# Minibinder design against a DUF4274 domain-containing protein

The target was a DUF4274 domain-containing protein from Bacillaceae.

Target sequence: MQGKDFKFLEKLLSEMDEEKVIAQLSIIQDPFTLHVFAANYNWDNGFNIPFAILENKHCDLGTGLLLFYEGDGYILLVNEKEVLTSENKEWKIFLHTLYKKLMNLDFHSQQIAFDSGLTKVQKFKLQKENPSIEEVFINISQGVEVDTRVL

Starting binder sequence: DEEEEEEEDEEEFERQERHYIRRIREELAVFRKAVENGAPEPEIFRAYDRLSIAIRKLIRLIYRQYNSKSLSFINYREAFPYLLRFILAEEEEQ

Modelled complex:
């Protein structure tokens, strides 16, 4: 990890005040630190923090992909109807916002490699069910691999 | 070869499934211990977050494997207590 302050990340991940977390996220300038935080976020805590990460001007493409897949964006790719009919309005808004940004590669940088973890069989099925799928959702993104563990 | 690839994919799924069940068991033990020992509230919060993340990873693994028609509408928060009971029941059988 090129981010380097595990103490900072653990403190932030343990912070129960959402407004304080969002404030701290907004001033992070290191895309690797932002990525490691995103990788350790508990999505039961809602979409405000994921939106704050996505809105950070240093957010990397690899972090965008992480947010997409960890936020269950795979469902949007294989069963768009399930997302469209969901009662979870924040999830729908988040996924469609992020999908548009990914389609446009609307990110600060491409320094962090993200691997969705989809198997060869799963990628084949995805491409069969969504023949027009963009390569950004299939390929490992450009950059270096990051150890996302917070010790 | 297509049949062989699907068999290998199912074996990998089963290995990952067992791995995540073990991770959930471990994180649950940490969470229980923190609560029982009266750990500081932020430590309990972080332990719960780790447990929830582990459970979500298992649900996502299952969704991807089966194209998740049976799990497509799981509200994770509503399903969590039932999934936890299922995991604990499997542990007792071993």
């Amino acid at each position: 990890m090129q981010g380097k302050d595990f103490k900072f990340l653990e403190k932030l991940l343990s912070e129960m005040d959402e407004e304080k977390v969002i404030a701290q996220l907004s001033i992070i300038q290191d895309p690797f630190t932002l990525h490691v935080f995103a990788a350790n976020y508990n999505w039961d805590n809602g979409f405000n923090i994921p939106f704050a990460i996505l809105e950070n001007k240093h957010c990397d493409l690899g972090t965008g992909l992480l947010l997409f897949y960890e936020g269950d964006g795979y469902i949007l790719l294989v069963n768009e109807k399930e997302v469209l009919t969901s009662e979870n309005k924040e999830w729908k808004i988040f996924l469609h916002t992020l999908y548009k940004k990914l389609m446009n590669l609307d990110f600060h940088s491409q320094q962090i490699a993200f691997d969705s973890g989809l198997t060869k069989v799963q990628k084949f099925k995805l491409q069969k069910e969504n023949p027009s799928i963009e390569e950004v959702f299939i390929n490992i993104s450009q950059g270096v691999e990051v150890d996302t563990r917070v010790l | 070869d297509e049949e062989e690839e699907e068999e290998e994919d199912e074996e990998e799924f089963e290995r990952q499934e067992r791995h995540y069940i073990r991770r959930i068991r471990e994180e649950l033990a940490v969470f229980r211990k923190a609560v029982e020992n009266g750990a500081p509230e932020p430590e309990i919060f972080r332990a719960y977050d780790r447990l929830s993340i582990a459970i979500r990873k298992l649900i996502r693994l299952i969704y991807r494997q089966y194209n998740s028609k049976s799990l497509s509408f799981i509200n994770y928060r509503e399903a969590f207590p039932y999934l936890l009971r299922f995991i604990l029941a499997e542990e007792e059988e071993q």

All structures and binding outcomes described here were computed, and none was measured in an experiment.

## 1. Glu5Trp/Asp49Leu

Consider Glu5Trp/Asp49Leu in the binder: relative to the parent sequence, here the starting design, predicted affinity fell sharply. Asp49, in helix 2, had hydrogen-bonded to the target's Asn42 and Asn45. Leucine cannot make such bonds, and it simply rested against target Asn42 and Leu151. In helix 1, Trp5 gained contact with target Lys120 and Val121. The lost hydrogen bonds were a plausible cause, though neither replacement was tested alone, and both were dropped.

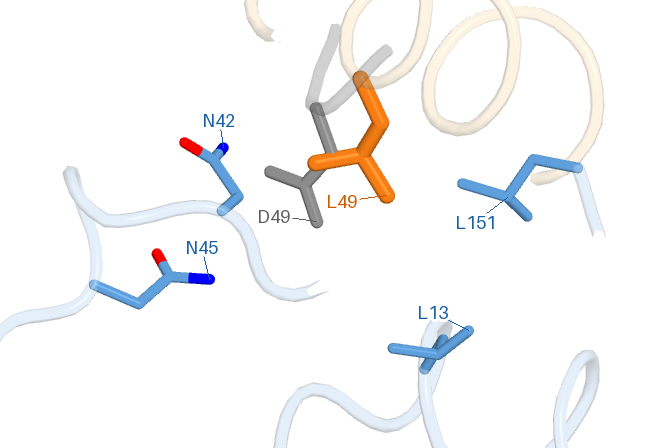
Asp49Leu near target Leu13, Asn42, Asn45 and Leu151, with the old side chain gray, the new one orange and target residues blue. Dashes in these pictures mark polar contacts in a single prediction; the discussion ignores those that don't recur across predictions.

## 2. Ser52Met/Arg64Ile

Ser52Met/Arg64Ile yielded a binder predicted to grip the target about as firmly as the parent sequence. Both positions lay in helix 2. Met52, like the serine, only grazed target Asn42 and Asp44. Ile64 gave up arginine's hydrogen bond to the backbone of target Ser116, but kept contact with Tyr74 and Leu118 and added Gln122. The pair was not kept.

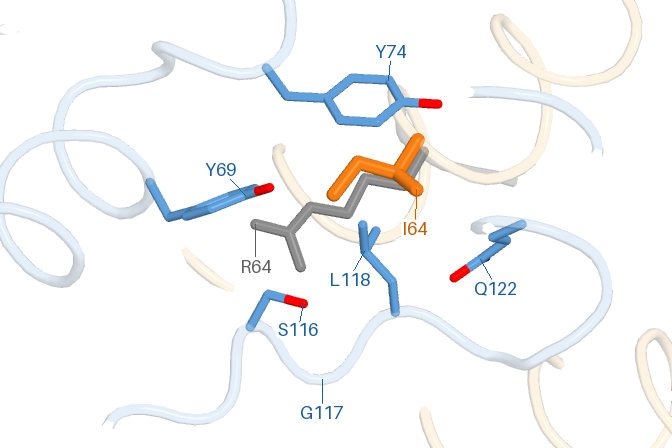
Arg64Ile among target Tyr74, Ser116, Leu118 and Gln122.

## 3. Asp49Asn/Arg64Ile

Under Asp49Asn/Arg64Ile, the modelled interface became stronger. Asn49 preserved the hydrogen bonds to target Asn42 and Asn45 while removing a negative charge near target Asp44. Ile64 again lay against target Tyr74, Leu118 and Gln122, a largely nonpolar patch suited to it. Since Ile64 had brought no net gain in step 2, the neutral amide may have mattered more, although it was never isolated. This design became the parent sequence.

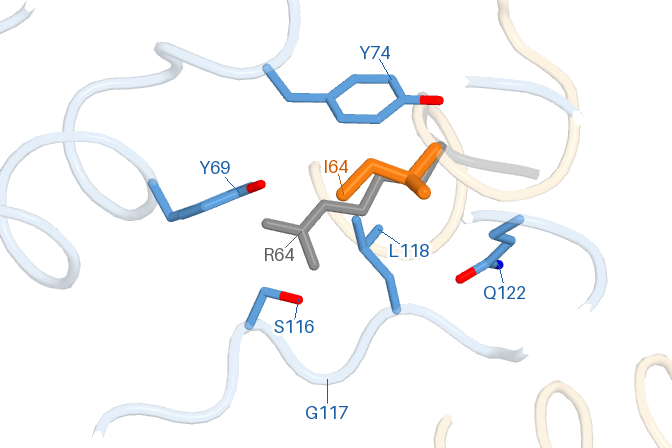
Arg64Ile beside target Tyr74, Leu118 and Gln122.

## 4. Arg46Glu/Arg60Leu

With Arg46Glu/Arg60Leu, the result was a looser predicted binder than the parent sequence. These helix 2 arginines had formed salt bridges, Arg46 with target Glu10 and Arg60 with target Glu70, and both were lost. Glu46 also left target Leu13 and Ser14 for Leu151, while Leu60 made only glancing contact. Removing positive charge opposite acidic residues probably explained the decline, and the arginines stayed.

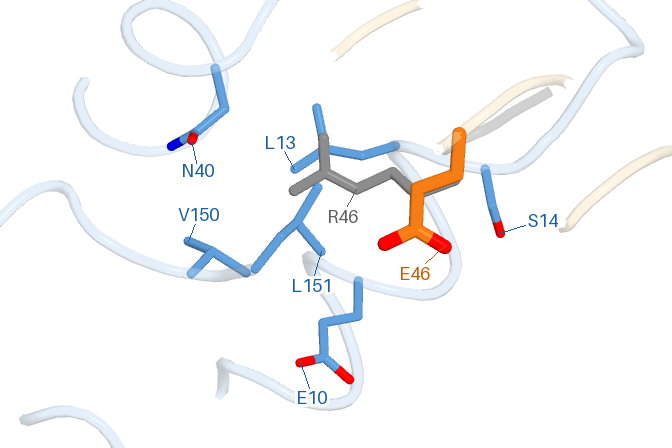
Arg46Glu with target Glu10, Leu13, Ser14 and Leu151.

## 5. Arg46Asn/Ile64Met

Arg46Asn/Ile64Met lowered the predicted affinity relative to the parent sequence. The short, neutral Asn46 lost the salt bridge to target Glu10 and scarcely reached Leu13 and Ser14. Met64 held on to target Tyr74 and Leu118 but not Gln122. Together with step 4, this suggested that position 46 needed arginine's length and charge, though the methionine could have contributed. Neither replacement was kept.

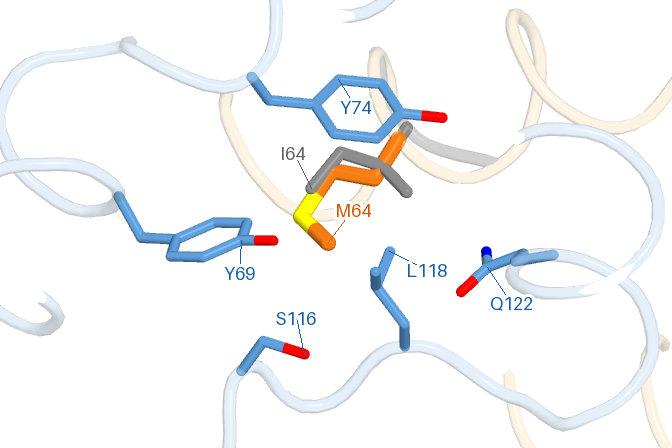
Ile64Met near target Tyr74, Leu118 and Gln122.

## 6. Phe45Tyr/Asn67Asp

Phe45Tyr/Asn67Asp gave a binder expected to hold the target about as firmly as the parent sequence did. In helix 2, Tyr45 kept a ring against target Ser14 and Met16, lost contact with Glu15 and hydrogen-bonded to Asn45. In the loop after that helix, Asp67 lost asparagine's hydrogen bond to target Glu129, as might be expected between acids. Gains and losses may have offset each other, and the parent sequence stood.

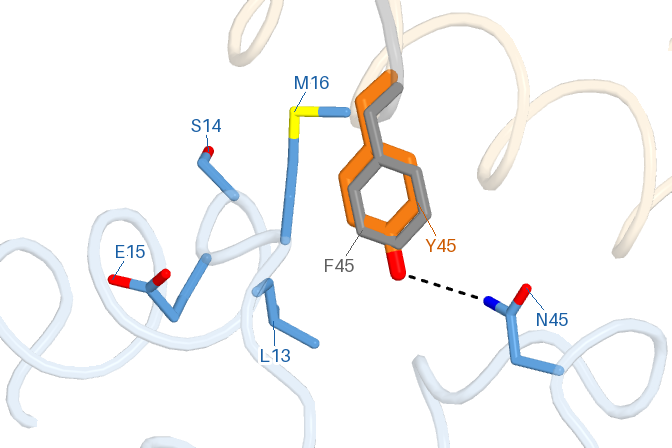
Phe45Tyr with target Ser14, Glu15, Met16 and Asn45.

## 7. Tyr48Phe/Leu71Tyr

Under Tyr48Phe/Leu71Tyr, the computed interface was neither appreciably stronger nor weaker. Tyr48 in helix 2 had only brushed target Asn42 and Asp44, and Leu71 in the loop had only brushed target Glu82. Neither new residue made a lasting contact, so little appeared to have been at stake. Both were set aside.

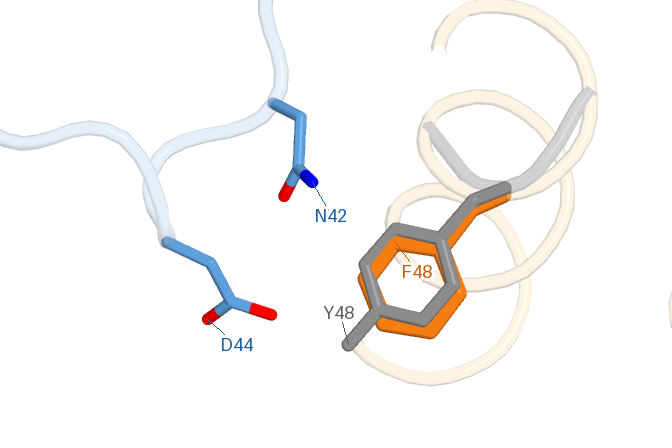
Tyr48Phe near target Asn42 and Asp44.

## 8. Gln65Asn/Tyr76Leu

When Gln65Asn/Tyr76Leu was evaluated, the binder was predicted to be about as tight as the parent sequence. Shortening Gln65 in helix 2 removed its hydrogen bond to target Gln122, which therefore seemed dispensable. In helix 3, Leu76 lightly touched target Asp72, whereas the tyrosine had had no consistent partner. The pair was not carried forward.

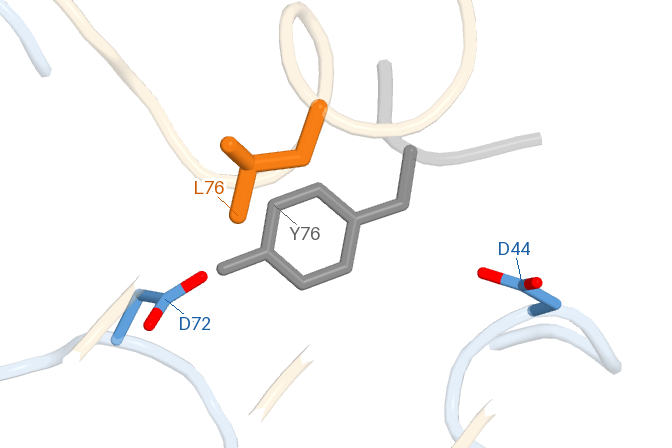
Tyr76Leu near target Asp44 and Asp72.

## 9. Tyr63Gln/Leu71Glu

Consider Tyr63Gln/Leu71Glu: predicted affinity stayed roughly level with the parent sequence. Near the end of helix 2, Gln63 kept contact with target Ile75 but lost the ring's contact with Tyr74. Glu71 met target Trp91, hydrogen-bonded to Ser86 and used its backbone to bond to Glu82. It also brought its negative charge close to that glutamate, which may have offset the new bonds. Neither replacement was kept.

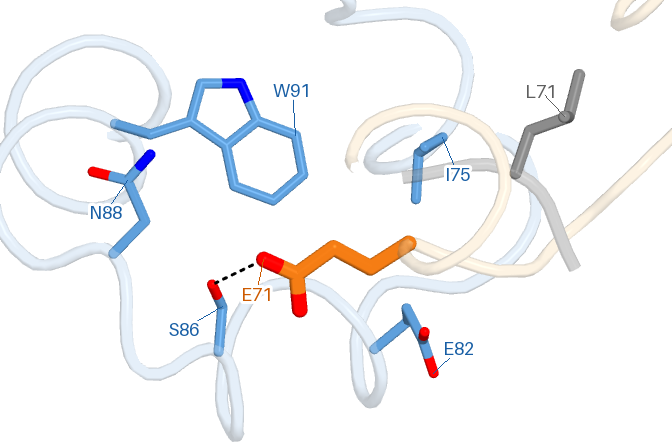
Leu71Glu with target Glu82, Ser86 and Trp91, the old binder superimposed on the new pose.

## 10. Glu41Ala/Tyr48Phe

Glu41Ala/Tyr48Phe yielded a binder whose modelled grip was much like that of the parent sequence. Position 41 in helix 2 skimmed target Met16 with either side chain, and Phe48 skimmed target Asn42. As in step 7, the hydroxyl of Tyr48 seemed unnecessary in this parent sequence, which was left unchanged.

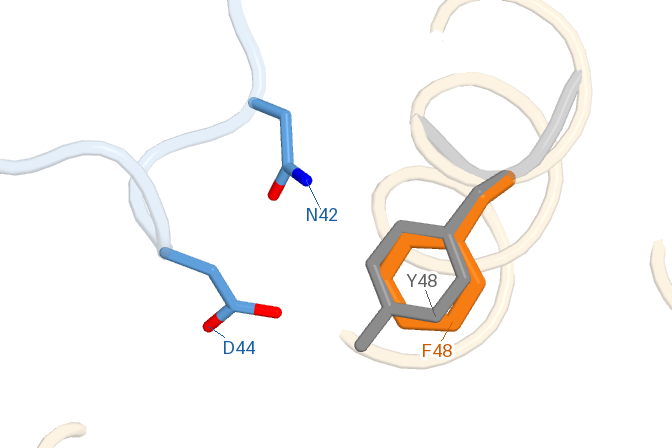
Tyr48Phe beside target Asn42 and Asp44.

## 11. Asn49Leu/Ile74Met

Under Asn49Leu/Ile74Met, the predicted interface became much weaker. Leu49 traded the hydrogen bonds to target Asn42 and Asn45 for contact with Leu13 and Leu151, and the binder's Phe45 lost contact with target Glu15 and Met16. In the loop, Met74 left target Asn88 for Trp43, Phe47, Gly71 and Trp91. Leucine at 49 had again accompanied a large decline, suggesting that nonpolar contact could not substitute for those hydrogen bonds. Both replacements were discarded.

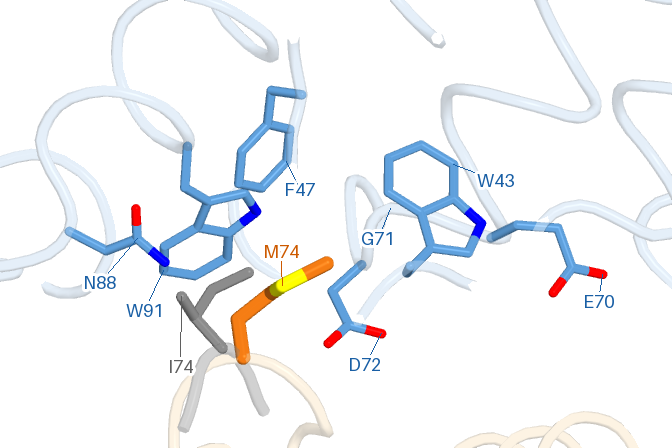
Ile74Met among target Trp43, Phe47, Gly71, Asn88 and Trp91.

## 12. Asp9Gln/Phe45Asn

Asp9Gln/Phe45Asn produced a looser predicted binder than the parent sequence. In helix 1, Gln9 still touched target Thr119 and Val121 but lost the hydrogen bond to Thr119. Asn45 of the binder reached only target Met16, whereas phenylalanine had also covered Ser14, Glu15 and Asn45. The missing ring, the missing bond or both could have been responsible, and the pair was dropped.

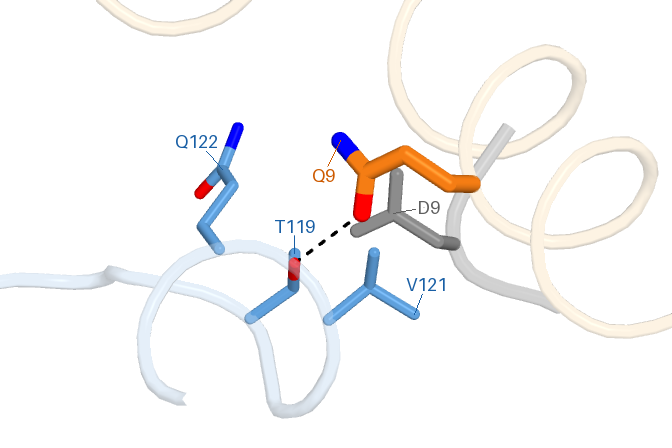
Asp9Gln near target Thr119, Val121 and Gln122.

## 13. Ile53Val/Phe73Met

With Ile53Val/Phe73Met, computed affinity was essentially unchanged from the parent sequence. The smaller Val53 in helix 2 kept contact with target Asn42 but lost Asn40 and Tyr41, and the binder's Arg56 lost its salt bridge to target Asp44. Met73 in the loop lay against target Asp72, as phenylalanine had. The contacts did not explain why these losses were tolerated. The parent sequence stood.

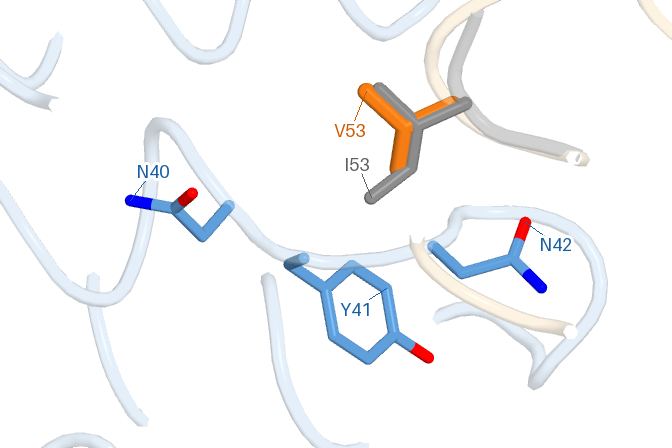
Ile53Val with target Asn40, Tyr41 and Asn42.

## 14. Tyr76His/Arg77Lys

Tyr76His/Arg77Lys yielded a binder predicted to grip about as firmly as the parent sequence. In helix 3, His76 gained a hydrogen bond to target Asp44, while Lys77 lost the bond that arginine had made to the backbone of the same residue. This looked like an even exchange, and it was not adopted.

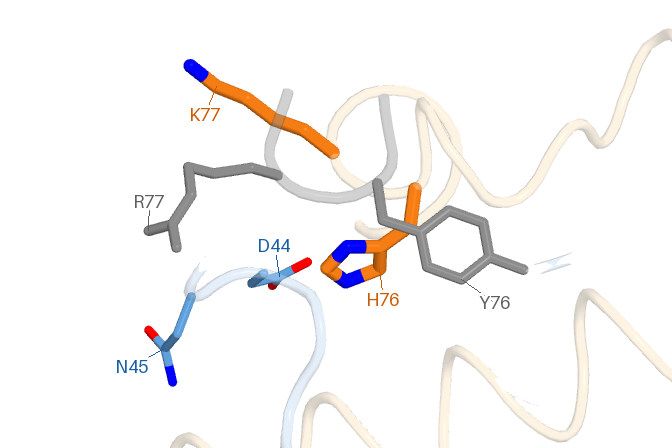
Tyr76His/Arg77Lys near target Asp44 and Asn45.

## 15. Ile64Tyr/Leu71Trp

Under Ile64Tyr/Leu71Trp, the modelled interface stayed about as strong as before. Tyr64 lay against target Tyr74 and Leu118 but lost Gln122, and Trp71 only grazed target Ile75 and Glu82. Larger rings seemed to be accommodated without net benefit, so neither was kept.

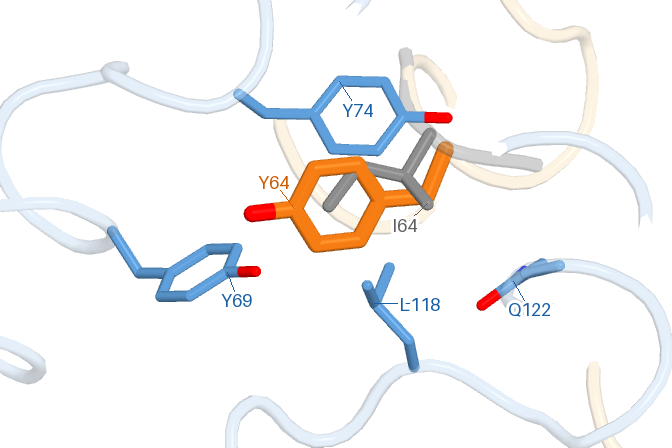
Ile64Tyr beside target Tyr74, Leu118 and Gln122.

## 16. Glu12Met/Phe45Tyr

When Glu12Met/Phe45Tyr was evaluated, predicted binding was about as tight as with the parent sequence. Met12 in helix 1 touched target Thr119, just as glutamate had. Tyr45 again lay on target Ser14 and Met16 and hydrogen-bonded to Asn45, supporting the inference that either ring suited this position. The parent sequence was retained.

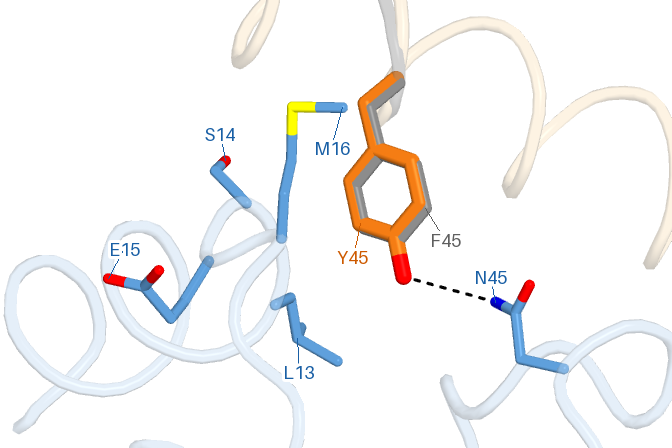
Phe45Tyr among target Ser14, Glu15, Met16 and Asn45.

## 17. Tyr66Ala/Phe80Lys

Consider Tyr66Ala/Phe80Lys: relative to the parent sequence, predicted affinity rose. Position 66 in helix 2 had no persistent target contact before or after. In helix 3, Phe80 had had none either, but Lys80 formed a salt bridge with target Asp44. The binder's Tyr48 also gained a hydrogen bond to that aspartate, and its Lys69 gained a backbone hydrogen bond to target Asn79. The new charge pair was a likely contributor, though an indirect effect of Ala66 could not be excluded. Both replacements were kept.

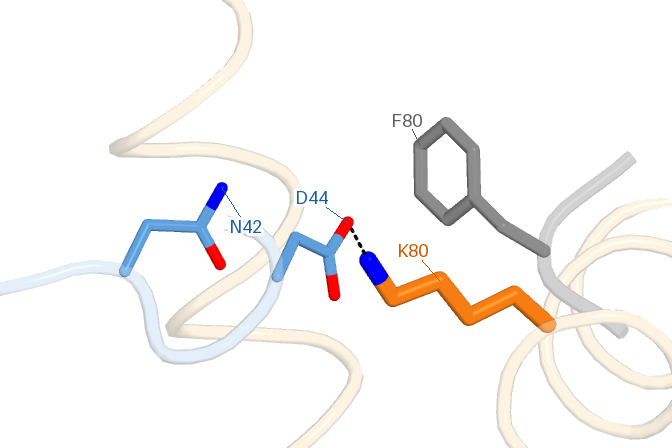
Phe80Lys near target Asn42 and Asp44.

## The best design and what the target wants

The best design carried Asp49Asn/Arg64Ile/Tyr66Ala/Phe80Lys. It was predicted to bind far better than the starting design, with a confidently modelled interface.

Final binder sequence: DEEEEEEEDEEEFERQERHYIRRIREELAVFRKAVENGAPEPEIFRAYNRLSIAIRKLIRLIYIQANSKSLSFINYREAKPYLLRFILAEEEEQ

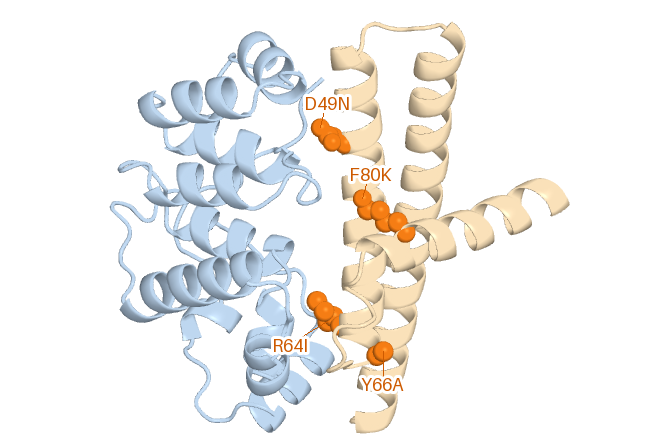
The whole final complex, with the target pale blue, the binder pale orange and side chains that differ from the start as orange spheres.

Helix 2 carried most of the interface. Although every replacement was tested as part of a pair, the predictions favored a small hydrogen-bonding side chain at binder position 49, preferably asparagine, facing target Asn42 and Asn45. They favored an aromatic ring at 45 against target Ser14 and Met16, and a nonpolar residue such as isoleucine at 64 against target Tyr74 and Leu118. The best design also met the target's acidic residues with positive charge: Arg46 and Arg50 at Glu10, Arg56 and Lys80 at Asp44, and Arg60 beside Glu70. Binder positions 41, 48, 71 and 76 tolerated the alternatives tried.

The predictions argued most strongly against leucine at 49, and then against a short or acidic residue at 46. More tentatively, they argued against giving up the ring at 45, the arginine at 60 or the hydrogen bond from binder Asp9 to target Thr119.